The target was a bacterial transcriptional regulator, possibly a single domain of the full protein. Its site spanned helices, strands and loops, mixing hydrophobic side chains with charged ones.

Target sequence: MKAIIEVKRRGSVFNPARKQIAEAGRGRTPDYRLSFESARTLFAELTPARLDLLNTLRGLGPSSVYALAKAAGRNYSNVHTDIARLTELGLVDRNEDDTVEVKFNAVEIRMALEQAA

Starting binder, a 92-residue minibinder: SEASSIFRQLLRTAELFVKAAGFSGLSKSTIKKMFKSPDSASGILELLEAFFEKFEEFVKENDDDDDDDDRERAARLLQRLIFLAVQLVAAA

Here is the predicted structure of the unmutated complex.
Amino acid sequence: MKAIIEVKRRGSVFNPARKQIAEAGRGRTPDYRLSFESARTLFAELTPARLDLLNTLRGLGPSSVYALAKAAGRNYSNVHTDIARLTELGLVDRNEDDTVEVKFNAVEIRMALEQAA
Amino acid sequence: SEASSIFRQLLRTAELFVKAAGFSGLSKSTIKKMFKSPDSASGILELLEAFFEKFEEFVKENDDDDDDDDRERAARLLQRLIFLAVQLVAAA
Repeated sequence: MKAIIEVKRRGSVFNPARKQIAEAGRGRTPDYRLSFESARTLFAELTPARLDLLNTLRGLGPSSVYALAKAAGRNYSNVHTDIARLTELGLVDRNEDDTVEVKFNAVEIRMALEQAA
Repeated sequence: SEASSIFRQLLRTAELFVKAAGFSGLSKSTIKKMFKSPDSASGILELLEAFFEKFEEFVKENDDDDDDDDRERAARLLQRLIFLAVQLVAAA
């Protein structure tokens, strides 16, 4: 299962959602699709530090934010903030025991370029 | 359980969406009722499509020059809601 993060300049928010609905209706578990209207807004949320944090958490499996901060060699308060943002984006899951984890095996960032003409 | 965790995330995400989008067509209590059962996940997908239609109407009716980060956030919350609903069905 992948997280597919797309830059879409138009309000085409319904196309990704309709694709997920269609795949669900066929009995398949689709990849997670998340859209940003610009590269600026995408990378404002998905900073290099947050992307690295996703990879570290994926490697650890379910972990406390404290253990994650130690593994990442980062300040706890900053990691806590980053995890809260990634959780809202749906890239991190928070479990009932308050551990966090990444269930995706890949994050793909895609941007279709304008057609010439 | 996994289903319980997914359901909790779905309710939280739905509350954030209603707040961000100002959606008046469905109450928080109605959303909770719709998400009580795995068998209602396909009905939930139809309901989420209705949320998209209402959100699109809201955006068009409130097309002011202040491009709203809340609009983009609400759109992403809808994407999350649909994915969580699919995961809930798969976990059943």

All structures and binding effects were predicted by computation, and nothing was measured. Mutated positions always refer to the binder, and the starting sequence served as the first working design.

Design 1 changed R to M at position 71, R to Y at 73, R to S at 80 and Q to V at 87. R71 and R73 had formed salt bridges with target E37 and E88, R80 had rested on target G90, and Q87 had grazed target M1. Predicted affinity was lower. No reliable binding arrangement emerged, perhaps because three positive charges were removed at once.

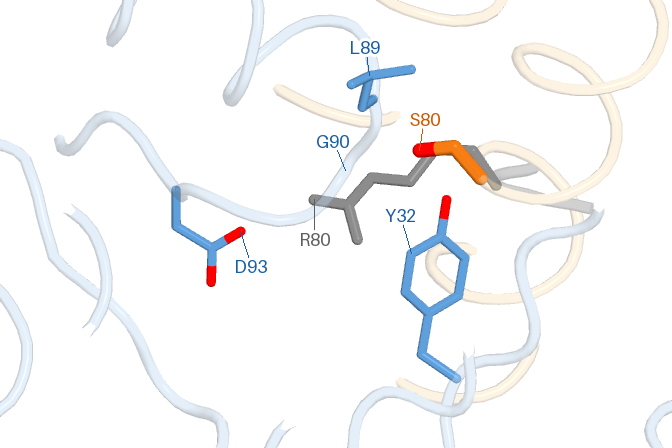
R to S at position 80 near target Y32, L89, G90 and D93, with the old side chain gray, the new one orange and target residues blue. These views use one predicted model apiece and draw its polar contacts as dashes; some don't hold up in repeat predictions, and the text doesn't count them.

Design 2 changed S to E at position 1, which had no lasting contact, and V to D at 86, which lay against target P30. It was inferior by the score. The binder could not be placed with confidence; a carboxylate may have been a poor neighbor for the nonpolar proline ring.

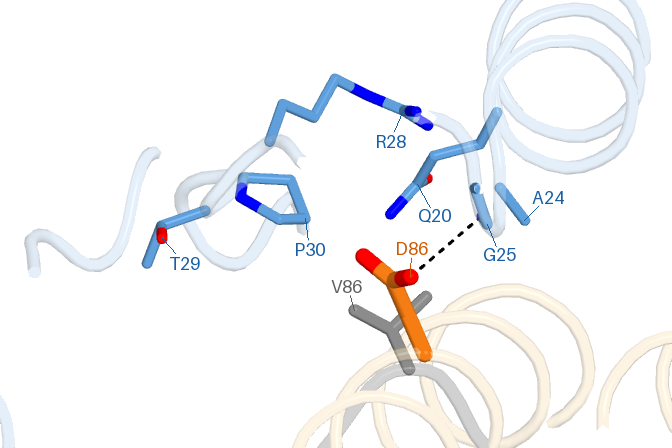
V to D at position 86, with target A24, T29 and P30.

Design 3 changed E to M at position 56 and E to V at 72. E56 had no stable partner, while E72 hydrogen-bonded to target T41 and the backbone of target E37, despite the nearby like charge. The pair was expected to reduce affinity. The pose was uncertain, though valine's inability to make those side-chain bonds offered one explanation.

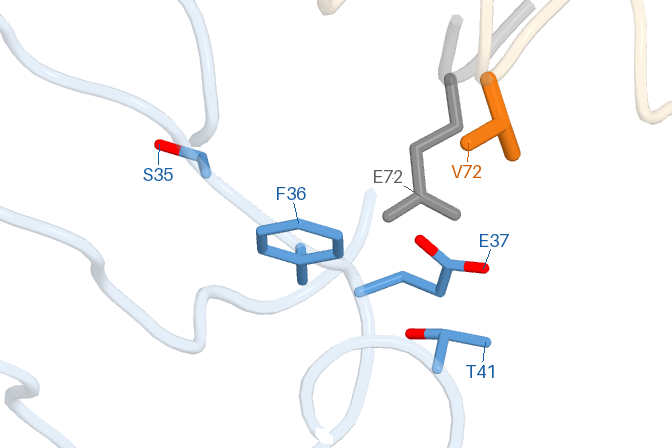
E to V at position 72, with target F36, E37 and T41.

Design 4 changed R to M at position 71, the partner of target E37, and A to H at 90, at the edge of target T29. Predicted affinity was lower. M71 met target R10, and H90 lay along target G27 to T29, bonding to the R28 backbone. These gains apparently did not offset the loss of the salt bridge and of binder F52's contact with target V13.

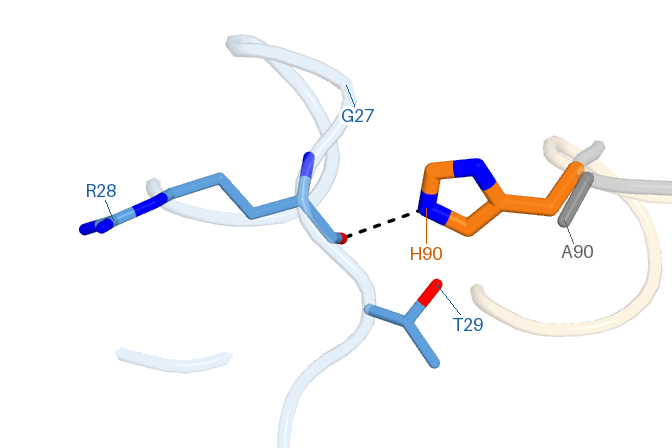
A to H at position 90, with target G27, R28 and T29.

Design 5 changed F to V at position 52 and R to T at 76. F52 had covered target V13 and F14, and R76 had leaned on target L34 and F36. This design was superior by the score and became the working design. V52 sat against target A17 and R18, T76 against target L89, and binder L45 reached target A24. Smaller side chains may have let both helices settle more snugly, although neither mutation was tested alone.

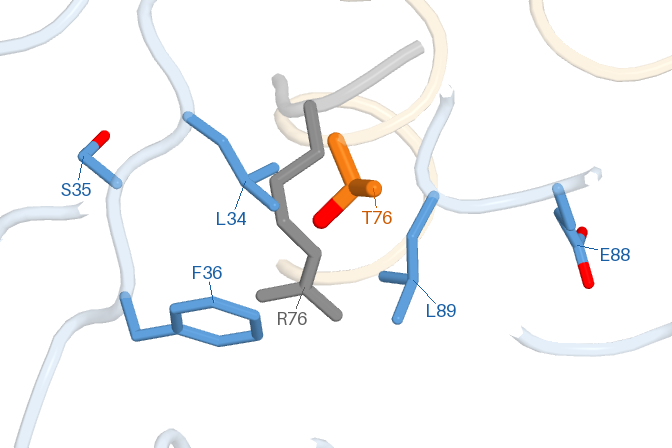
R to T at position 76, with target L34, F36 and L89.

Design 6 changed L to K at position 16, E to Q at 53, D to L at 66 and R to P at 73. L16 and E53 had brushed target E88 and R18, D66 had no regular partner, and R73 formed a salt bridge with target E88. Affinity was predicted to be lower. Q53 hydrogen-bonded to target R18 and L66 skimmed target R10, but K16 and P73 held no contact. Proline lacks a backbone amide hydrogen and may have disturbed the binder's fourth helix.

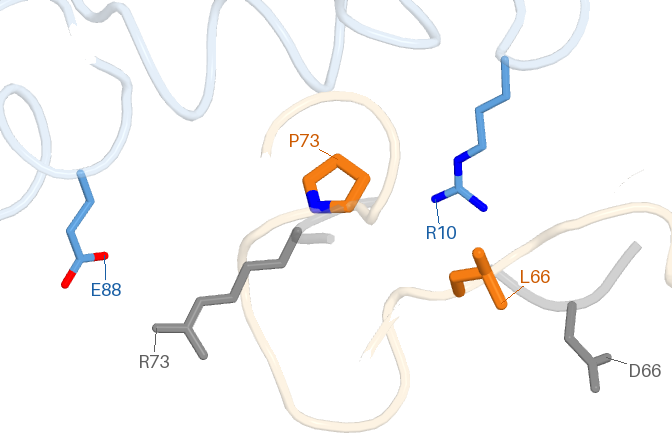
R to P at position 73 and D to L at 66, with target R10 and E88.

Design 7 changed V to I at position 89 and A to Q at 90, which had lightly touched target A24 and T29, respectively. It was inferior by the score. Q90 hydrogen-bonded to target T29, while I89 lost contact and binder R80 stopped packing against target T87. The extra bond at the rim seemed to be worth little.

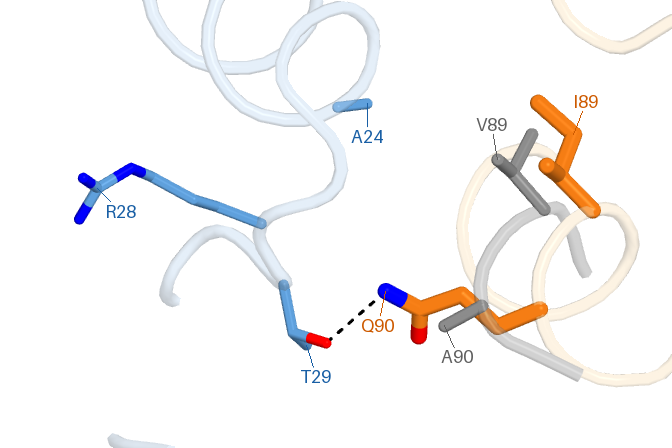
A to Q at position 90 and V to I at 89, with target A24, R28 and T29.

Design 8 changed L to F at position 48, F to K at 55, T to Y at 76 and A to S at 90. L48 and A90 had grazed target I21 and T29, while F55 and T76 rested on target F14 and L89. Predicted affinity was far lower. The binder shifted: F48 met target F14, A17 and R18, Y76 met target F36, R85 and L89, S90 bonded to the target R28 backbone, and K55 had no partner. The new rings may have forced the move, while lysine gave up hydrophobic contact with target F14.

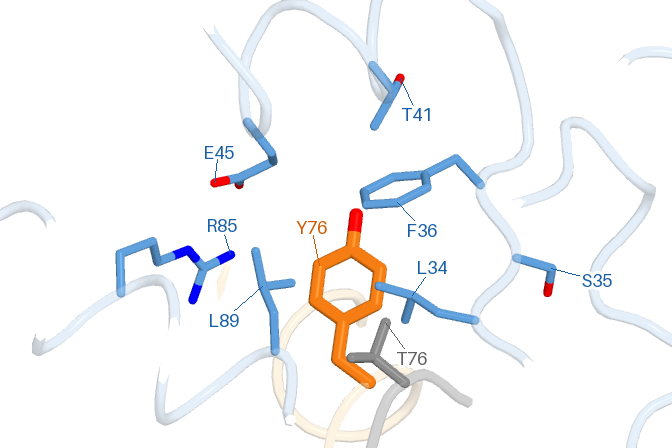
T to Y at position 76, with target F36, R85 and L89.

Design 9 changed L to M at position 45, which contacted target I21 and A24, and R to K at 80, which contacted target T87 and G90. The mutations were expected to reduce affinity. M45 kept only target I21, and K80 retained a bond to the target T87 backbone but packed only against G90. Both conservative swaps thinned the packing, a plausible cause.

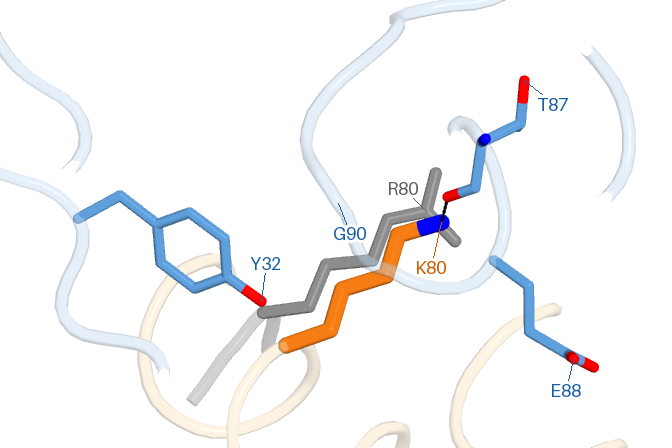
R to K at position 80, with target Y32, T87, E88 and G90.

Design 10 changed Q to N at position 9 and E to R at 56. Q9 had bonded to the target R94 backbone, and E56 lay on target F14 while forming a salt bridge with target R18. By the score, the result was inferior. N9 preserved its bond and R56 still touched F14, but it placed a positive charge beside R18, probably turning attraction into repulsion.

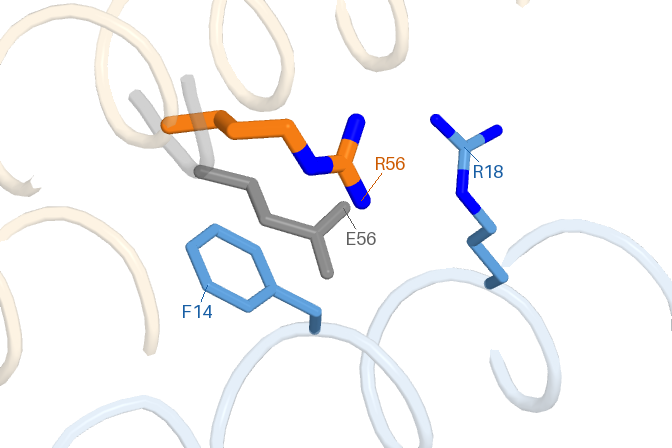
E to R at position 56, with target F14 and R18.

Design 11 changed D to G at position 67, a loop residue with no steady partner, and D to E at 68, just within reach of target R10. Predicted affinity was lower. G67 made no contact, E68 approached target E37, and binder E72 lost its bond to the E37 backbone. Crowding of negative charges may have been responsible.

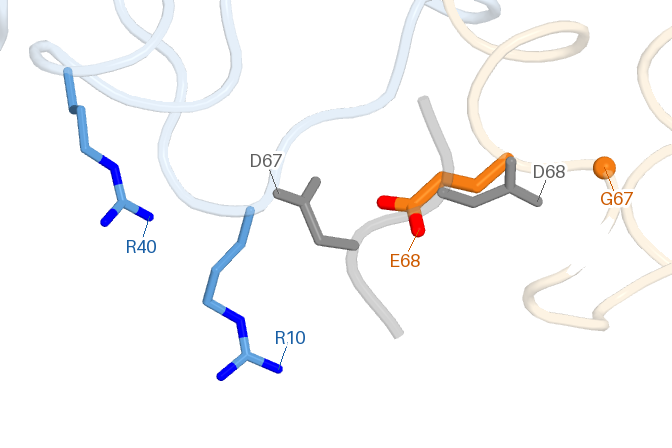
D to E at position 68 and D to G at 67, with target R10 and R40.

Design 12 changed E to N at position 49 and I to V at 82. Both had rested on target I21, and I82 also on target A17. The pair was expected to enhance affinity and was carried into the working design. Both new residues kept I21, and binder A75 reached target V13. Shorter side chains, or one less charge beside I21, may have eased the fit, though the contacts gave no clear explanation.

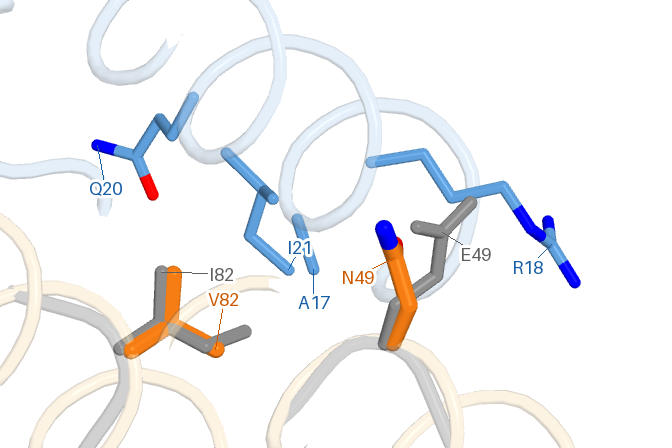
I to V at position 82 and E to N at 49, with target A17, R18, Q20 and I21.

Design 13 changed D to A at position 64, R to H at 71, R to Y at 73 and F to M at 83. D64 and R71 had been near target R10, R73 paired with target E88, and F83 nestled among target M1, Y32 and F104. It was inferior by the score. H71 lay against target R10, A64 and Y73 had no partners, and M83 kept only target Y32. Methionine probably filled that hydrophobic patch less well than a ring.

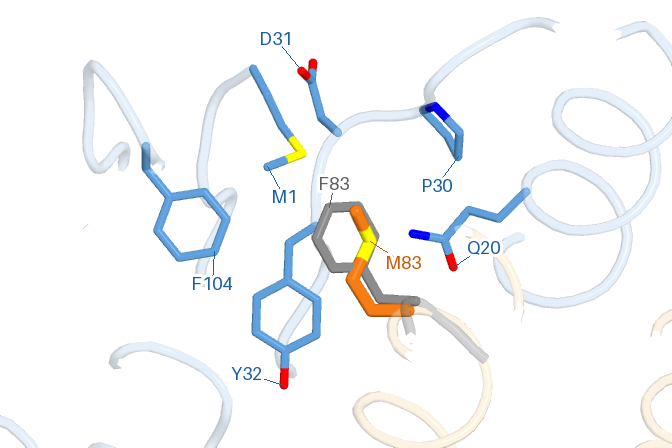
F to M at position 83, with target M1, Y32 and F104.

Design 14 changed L to H at position 48, R to K at 80, V to A at 82 and F to L at 83. L48 had grazed target I21 and V82 had packed against it; R80 contacted target T87 and G90, and F83 target M1, Y32 and F104. Predicted affinity was much lower. H48 met I21, but A82 hardly reached it, K80 stopped packing on T87, and L83 touched only Y32 and G90. Shrinking neighboring side chains likely left the fourth helix poorly supported.

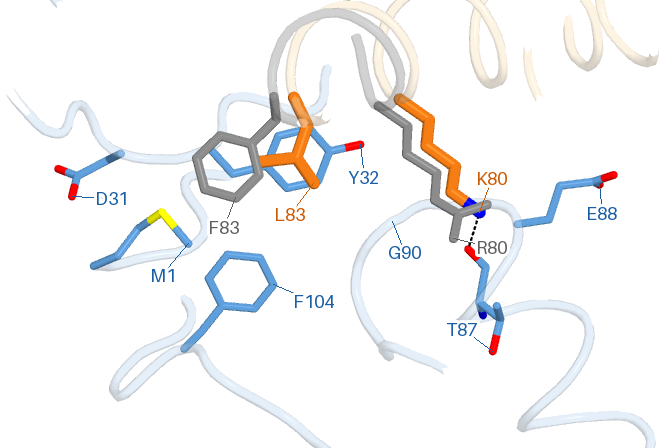
R to K at position 80 and F to L at 83, with target M1, Y32, T87, G90 and F104.

Design 15 changed R to K at position 71, A to I at 75, R to Q at 80 and V to A at 86. R71 had been near target R10, A75 on target V13, R80 on target T87 and G90, and V86 on target A24 and P30. Predicted affinity was higher, and this became the working design. K71 packed against target R10 despite their like charges, and I75 covered R10 and V13. Q80 lay on target Y32 and G90 and bonded to the E88 backbone, while A86 retained target P30. The added packing may have outweighed the loss of binder R73's salt bridge, but no single mutation could be credited.

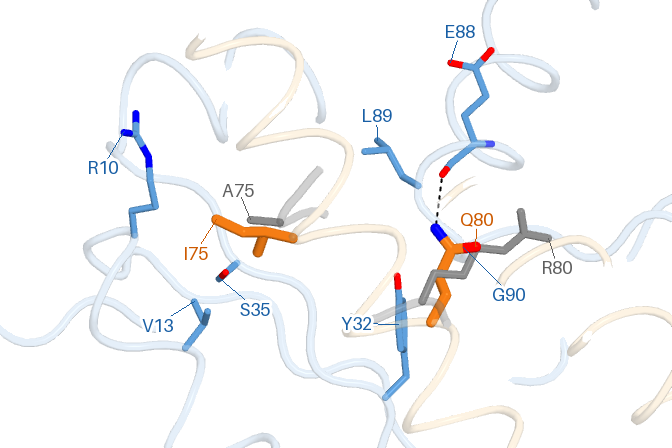
R to Q at position 80 and A to I at 75, with target R10, V13, Y32, E88 and G90.

Design 16 changed L to R at position 45, which sat on target I21 and A24, and L to A at 78, which sat on target F14. This was expected to reduce affinity. R45 touched target I21 and G25, while A78 lost contact. Both nonpolar patches were probably better served by leucine.

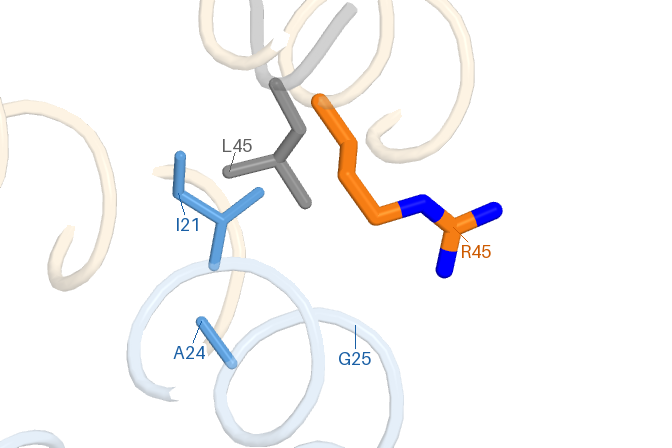
L to R at position 45, with target I21, A24 and G25.

Design 17 changed D to W at position 65, which had no consistent contact, and D to Y at 68, which by then formed a salt bridge with target R10. It was far inferior by the score. Neither ring found a partner, and binder I75 also lost R10, suggesting that the aspartate had helped hold that arginine in place.

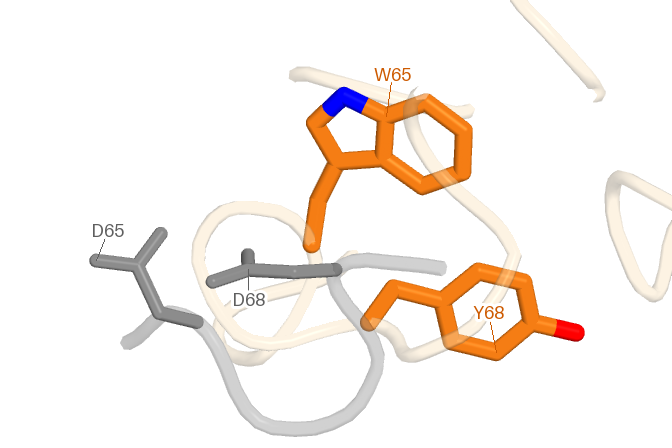
D to Y at position 68 and D to W at 65, with the old binder overlaid on the new pose and no target residue near enough to draw.

Design 15 was the best overall, combining the mutations of designs 5, 12 and 15. Its predicted affinity was far higher than at the start, and its interface was modelled with confidence.

Final sequence: SEASSIFRQLLRTAELFVKAAGFSGLSKSTIKKMFKSPDSASGILELLNAFVEKFEEFVKENDDDDDDDDKERAITLLQQLVFLAAQLVAAA

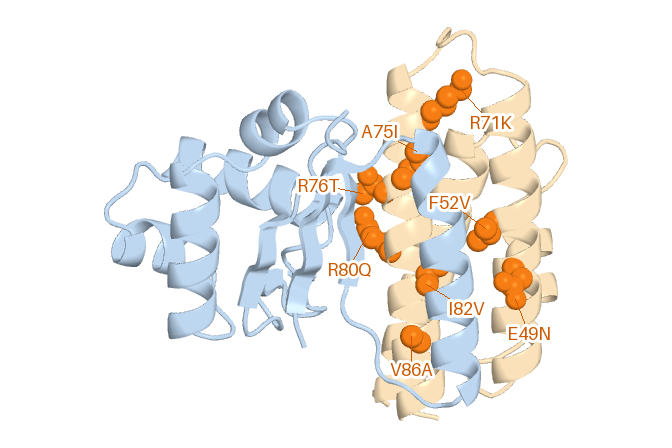
The final complex, with the target pale blue, the binder pale orange and side chains that differ from the start as orange spheres.

The predictions favored a binder whose third and fourth helices covered the target's hydrophobic surface, although grouped mutations left individual preferences tentative. Binder V52, F55, V59 and L78 surrounded target F14, while L45, N49 and V82 met target I21. Binder I75 spanned target R10 and V13, compact T76 suited target L89, small A86 met target P30, and aromatic F83 sat among target M1, Y32 and F104.

Among polar contacts, the predictions favored acids at binder positions 56 and 68, facing target R18 and R10, and Q80 bonding to the target E88 backbone. Binder Q79 bonded to target S35 and R8 paired with target E96, though neither was varied. Changes to avoid, judging from the less favored designs, were positive charge at binder positions 45, 55 or 56, an acid at 86, proline at 73, rings at 68 or 76, alanine at 78 or 82, and loss of the ring at 83. New hydrogen bonds from position 90 never came with higher predicted affinity.